A minibinder against the pyridoxal phosphate homeostasis protein of Desulfurella

The target was the Desulfurella pyridoxal phosphate homeostasis protein, or possibly one domain of it: MENICKNLKKIKSEIESLNPDVKLMAVSKNFNLSVVKKAYECGQRIFGENRMQEAIAKIELAKQDNLDIQWHLIGHLQLNKAKKAAMYFDYIDSMDSLELADKLNNYAFSQNKIINIMLEVNIANDPKKFGFFKNDVLEATRSIVNLKNLKLHGLMCIGPQADEVEIRKAFRDMKSLFEDLKKSFCPDLAELSMGMSDDYKIAIQEGSTIIRIGRGIFGERT

The starting design was a minibinder of 66 residues: MSELDEYINDQIDEAYAYIKNVSTLLIYDAYDKGIIDAEEYLELRAALRIFQKKLAKIVEAEQSKR

The site combined exposed hydrophobic loop residues, P127, F130 and F133, with charged and polar neighbours. Along the binder's first helix, E6 and D10 formed salt bridges with target K81 and R51, D13 and A17 lay against F130, and Y18, N21, T24, L25 and Y28 covered the area around P127 and F133. From the second helix, R45, R49 and E60 paired with target D136, E99 and K103, respectively.

All structures and binding outcomes here were computed, not measured. Each trial began from the best design so far, the incumbent, and was compared with it.

Trial 1 combined S to N at position 2 with E to A at position 60, and scored far below the incumbent. Binder S2 had no stable contact, whereas E60 lay against target L79 and N80 and paired with K103. Losing that side chain was the likelier cause, but the replacements were not separated, and the variant could not be placed reliably on the target.

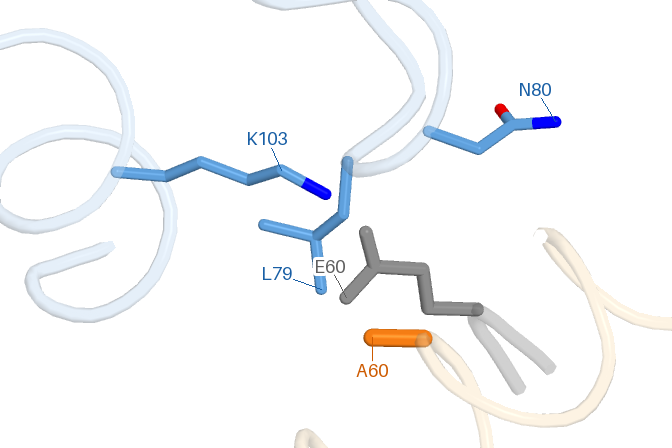
E to A at binder position 60 beside target L79, N80 and K103, with the old side chain in gray, the new one in orange and target residues in blue. Only one of the repeated predictions is pictured each time, with dashes for its possible hydrogen bonds; the text counts only contacts that most of the models share.

In trial 2, K to D at position 53 was predicted to be harmful. Binder K53 had only grazed target E99, and the variant's binding mode was uncertain. An aspartate near that glutamate may have turned a weak attraction into repulsion.

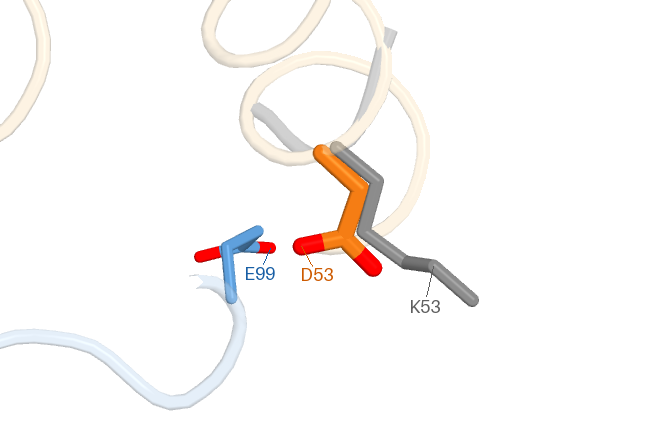
K to D at position 53 near target E99, with the variant overlaid on the earlier design's pose.

Trial 3, Y to F at position 18, decreased predicted affinity. The tyrosine had rested against target P127 and K128. Phenylalanine lacks only the hydroxyl, but no hydrogen bond had been seen for that group and the variant gave no dependable pose, so the contacts left the loss unexplained.

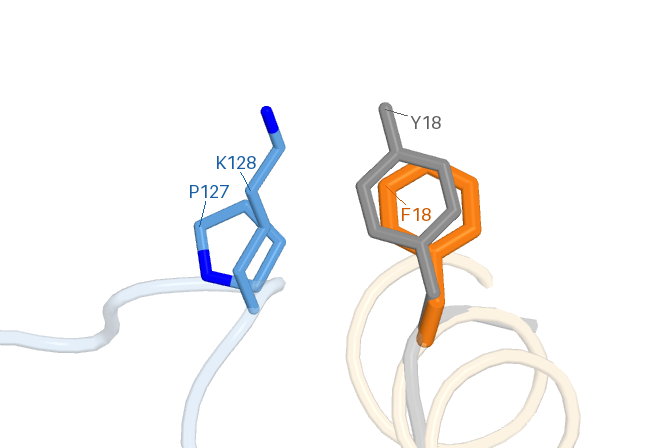
Y to F at position 18 beside target P127 and K128, with the variant overlaid on the earlier design's pose.

Trial 4 paired D to E at position 13 with E to Y at position 14; it was predicted to bind better and became the incumbent. Binder E13 stayed against target H76, Q78 and F130, but hydrogen-bonded to H76 where D13 had used Q78. Y14 settled onto F130, which E14 had hardly reached. Elsewhere, binder Q63 gained contact with target N80 and binder L25 lost target N125. An aromatic ring is a plausible partner for an exposed phenylalanine, though either replacement could have supplied the gain.

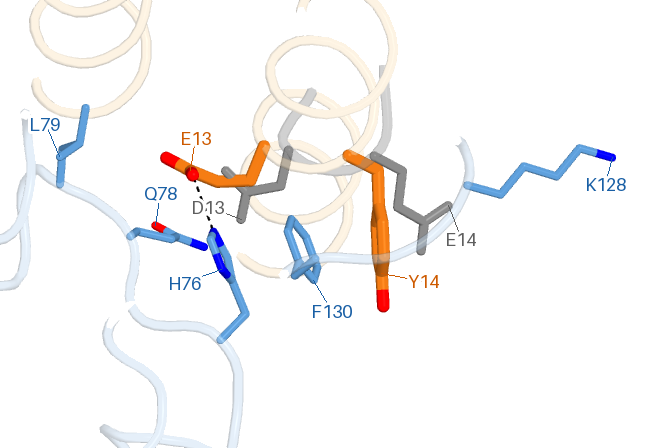
D to E at position 13 and E to Y at position 14, with target H76, Q78, L79, K128 and F130.

Trial 5 made E to Q at position 13 and K to I at position 20. Predicted affinity increased, and both were carried forward. Binder Q13 kept the hydrogen bond to target H76 and the contact with F130, now without a charge. K20 had skimmed target D96 and S97, while I20 had no persistent partner, and binder Q63 lost its contact with N80. No new interaction accounted for the gain, and neither replacement could be credited alone.

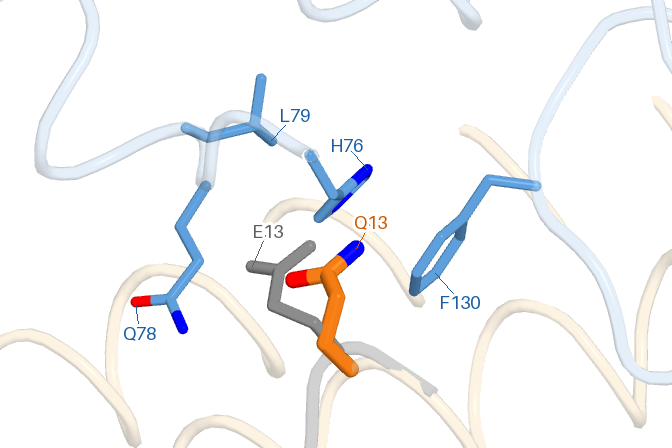
E to Q at position 13, with target H76, Q78, L79 and F130.

With Y to F at position 28, trial 6 scored below the incumbent. The ring still lay against target F133 and N135, but the hydrogen bond to D136 was gone. That bond probably mattered, since new contacts from binder Q52 to target E99 and from binder Q63 to target N80 did not make up the difference.

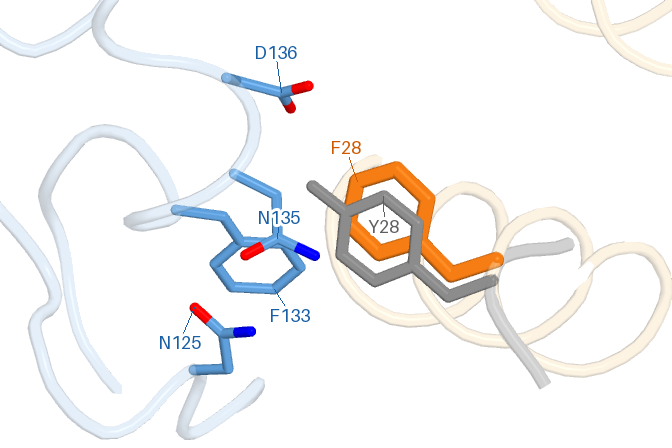
Y to F at position 28, with target N125, F133, N135 and D136.

In trial 7, A to V at position 17 was predicted to be helpful, and it was kept. Both side chains sat against target F130, and no new partner appeared. Valine's extra methyl groups presumably covered the ring more fully, enough to outweigh its lower preference for a helix.

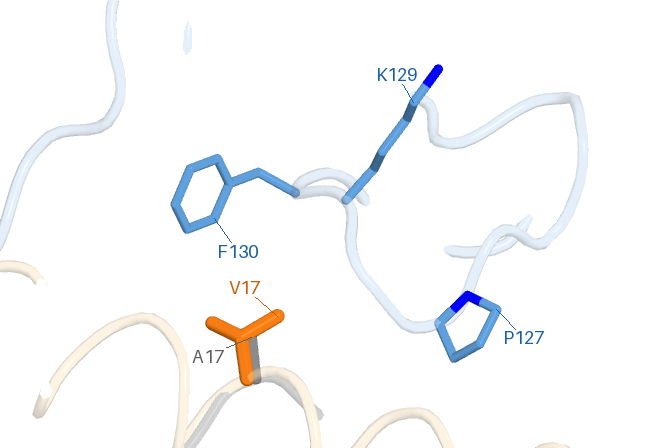
A to V at position 17, with target P127, K129 and F130.

Trial 8 combined E to L at position 60 with S to A at position 64 and was predicted to bind worse. Binder L60 still met target L79 and N80 but could not form the salt bridge to K103, and A64 lost the serine's faint contact with N80. Binder Q52 gained a hydrogen bond to target E99, while binder E6 and D10 lost interactions with R51, as did Q63 with Q78. The missing charge pairs were a reasonable explanation, though the two replacements' effects could not be told apart.

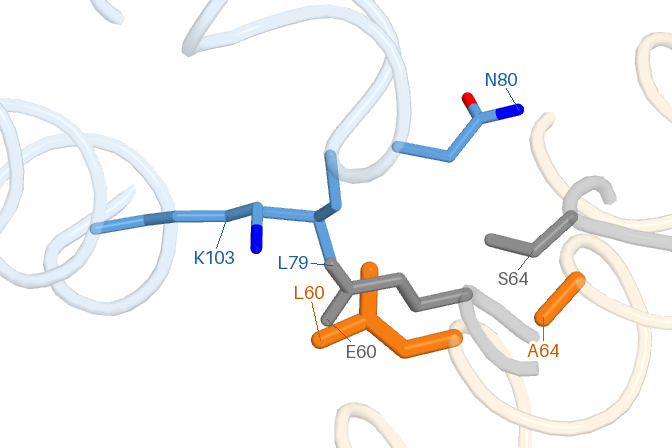
E to L at position 60 and S to A at position 64, with target L79, N80 and K103.

Trial 9, M to I at position 1, was predicted to be harmless, scoring about level with the incumbent, which stayed. Either residue only brushed target Q53, as might be expected at the end of a chain. Binder E6 lost its packing against target R51 at no evident cost.

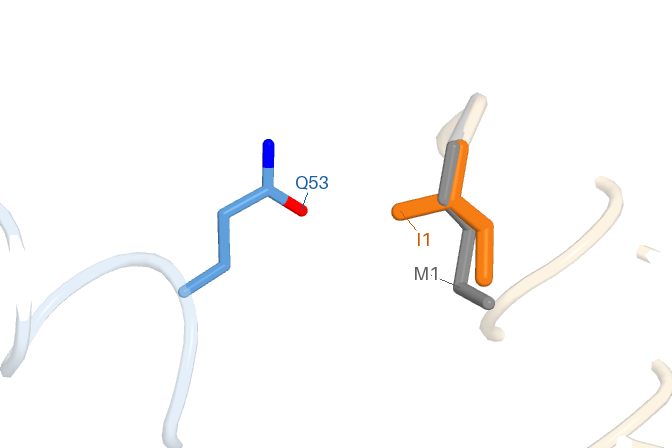
M to I at position 1, with target Q53.

Trial 10 made E to I at position 60 alone, and predicted affinity decreased. Binder I60 touched target L79 and K103, but gave up N80 and the salt bridge. As in trial 8, binder Q52 gained a hydrogen bond to target E99 and binder E6 lost packing against R51. Together with the alanine and leucine variants, this suggested that nonpolar contact was no substitute for a carboxylate facing K103.

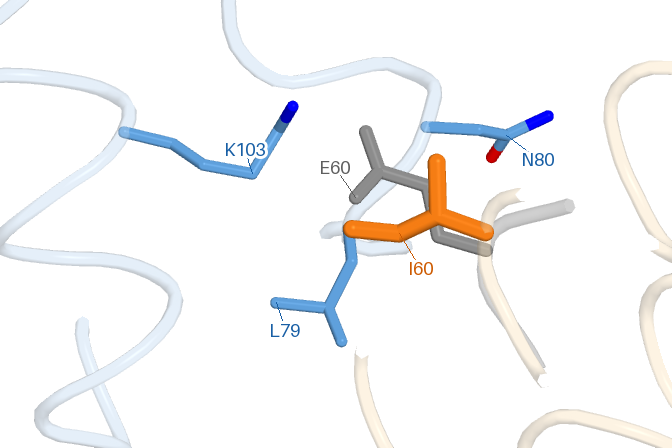
E to I at position 60, with target L79, N80 and K103.

Trial 11 introduced N to D at position 9 and Y to D at position 14, and was predicted to bind far worse. Position 9 remained at the fringe of target Q78, while D14 scarcely reached F130, where the tyrosine had rested. The packing of binder E6 against target R51 was also lost. Uncovering F130 was a likely cause, although adding acids to an already acidic helix could have contributed too.

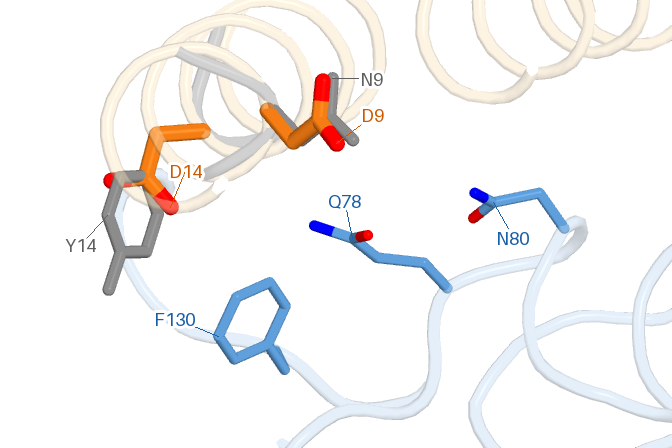
N to D at position 9 and Y to D at position 14, with target Q78, N80 and F130.

In trial 12, Q to M at position 13 with A to P at position 56 scored far below the incumbent. Binder Q13 had been hydrogen-bonded to target H76 and in contact with Q78 and F130; M13 only grazed Q78. Position 56 shifted from target E99 to L79. Binder K53 gained contact with E99, but R49 lost target L98 and E6 lost its salt bridge, by now made with target R51. Proline lacks the backbone NH that a helix needs, so a distorted second helix may have compounded the losses at position 13.

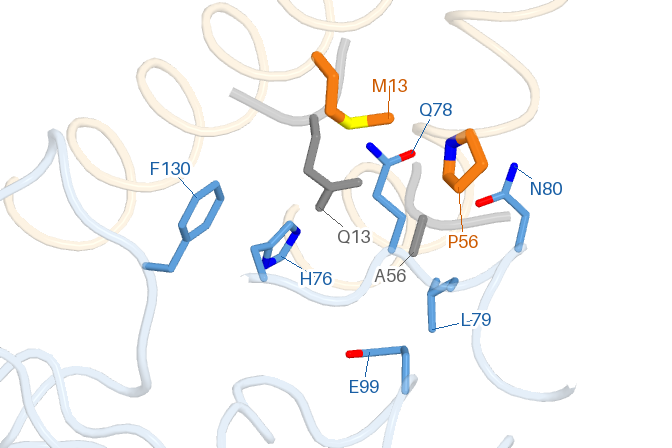
Q to M at position 13 and A to P at position 56, with target H76, Q78, L79, N80, E99 and F130.

Trial 13, Q to A at position 52, was predicted to be harmful. Both residues made only marginal contact with target E99, so the structures offered no clear reason. Glutamine had hydrogen-bonded to E99 in other variants, and losing that option may have mattered.

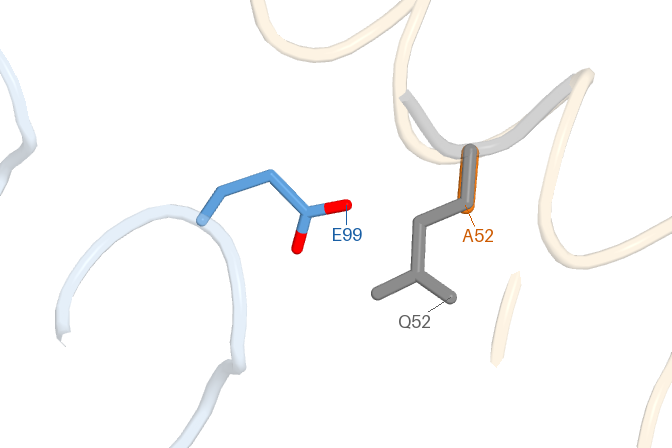
Q to A at position 52, with target E99.

With Q to S at position 13, trial 14 scored above the incumbent and replaced it. Serine kept the contact with target F130 while giving up Q78 and the hydrogen bond to H76. That bond was evidently dispensable. A small polar residue may have fitted more easily beside binder Y14 and V17, though the contacts alone did not explain the gain.

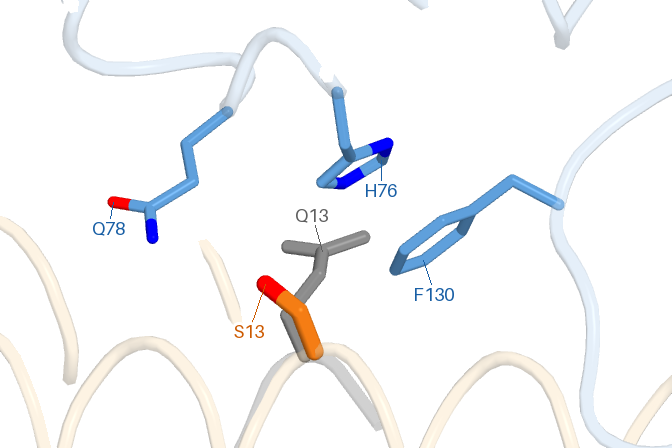
Q to S at position 13, with target H76, Q78 and F130.

Trial 15 joined M to Y at position 1 with D to W at position 10, and predicted affinity decreased. Binder Y1 made fuller contact with target Q53, W10 spread across R51, H76 and F130, and E60 added packing against K103. However, the salt bridge from D10 to target R51 was gone. Its loss may have outweighed all the added contact, although the tyrosine could not be cleared of blame.

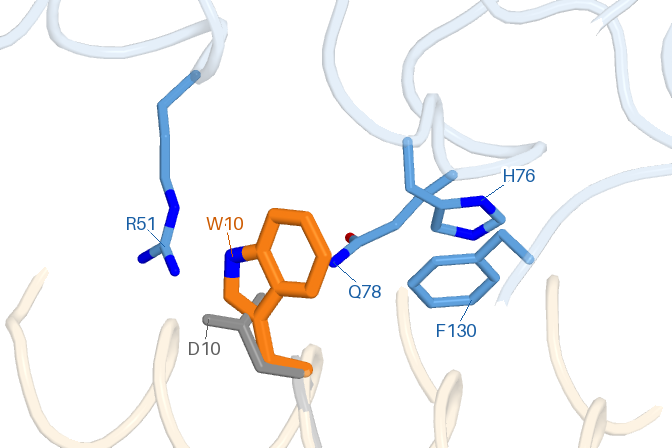
D to W at position 10, with target R51, H76, Q78 and F130.

Trial 16 repeated M to I at position 1 on the newer incumbent; predicted affinity was essentially unchanged, and methionine stayed. Binder M1 had lightly touched target Q53 and K81, and I1 brushed only Q53. Binder E60 gained packing against target K103 while Y28 lost target N135, with no apparent net effect.

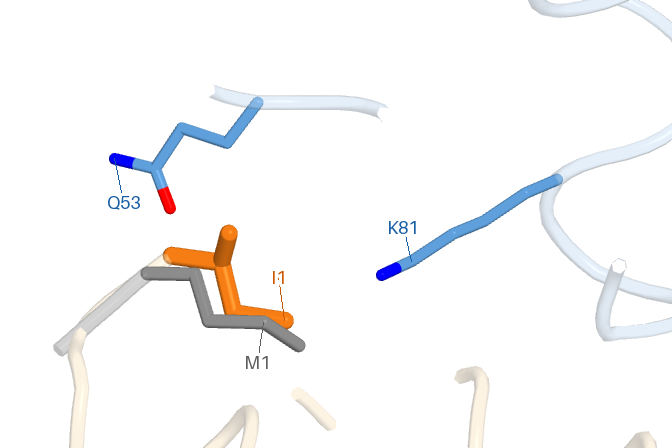
M to I at position 1, with target Q53 and K81.

Trial 17 made E to Q at position 6 and D to G at position 10, and was predicted to bind worse. Both acids had formed salt bridges with target R51. Q6 offered a neutral hydrogen bond instead, and G10 only skimmed Q78, while binder E60 again gained packing against K103. Losing the charge pairs probably hurt, and glycine may also have loosened the helix.

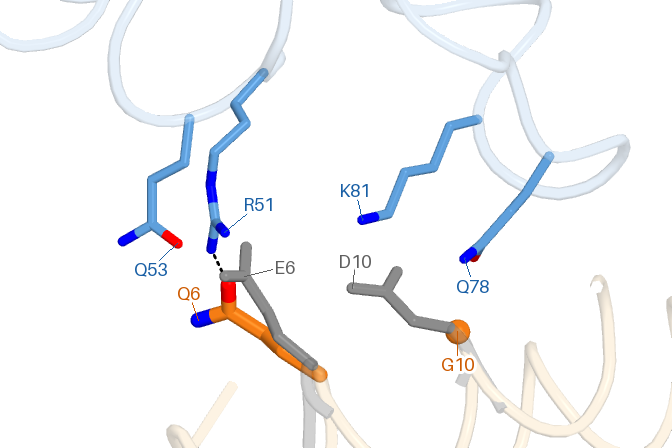
E to Q at position 6 and D to G at position 10, with target R51, Q53, Q78 and K81.

The best design overall was the one from trial 14: MSELDEYINDQISYAYVYIINVSTLLIYDAYDKGIIDAEEYLELRAALRIFQKKLAKIVEAEQSKR

It scored far above the starting design, and its interface was predicted with confidence. Its net replacements were D to S at position 13, E to Y at position 14, A to V at position 17 and K to I at position 20, all on the first helix.

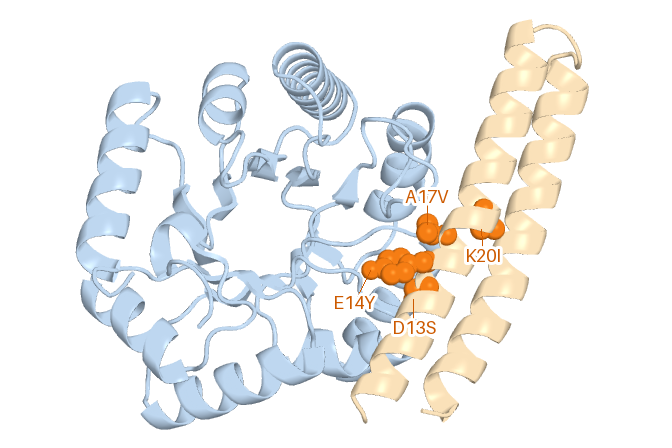
The whole final complex, with the target in pale blue, the binder in pale orange and the side chains that differ from the start as orange spheres.

The predictions favored uncharged side chains around target F130: a small polar residue at binder position 13, an aromatic at 14 and a compact hydrophobe at 17. S13 and V17 were each supported by a single replacement, whereas Y14 and I20 were only tested alongside other changes. Along the neighbouring target surface, tyrosine was preferred to phenylalanine at binder positions 18 and 28, the latter hydrogen-bonding to D136. Binder N21, which bonded to the backbone of target P127 and K129, also belonged to this interface, as did T24 and L25 against F133 and R45 opposite D136, though none was varied.

Around that core, the predictions favored complementary charge, with acids at binder positions 6 and 10 for target R51 and glutamate at 60 for K103. They also favored keeping binder Q52 and K53 near target E99, while position 1 tolerated isoleucine. They argued against trading salt bridges for hydrophobic bulk or placing aspartate at 53 and, on the weaker evidence of paired replacements, against an acid at 14 and proline or glycine within the helices.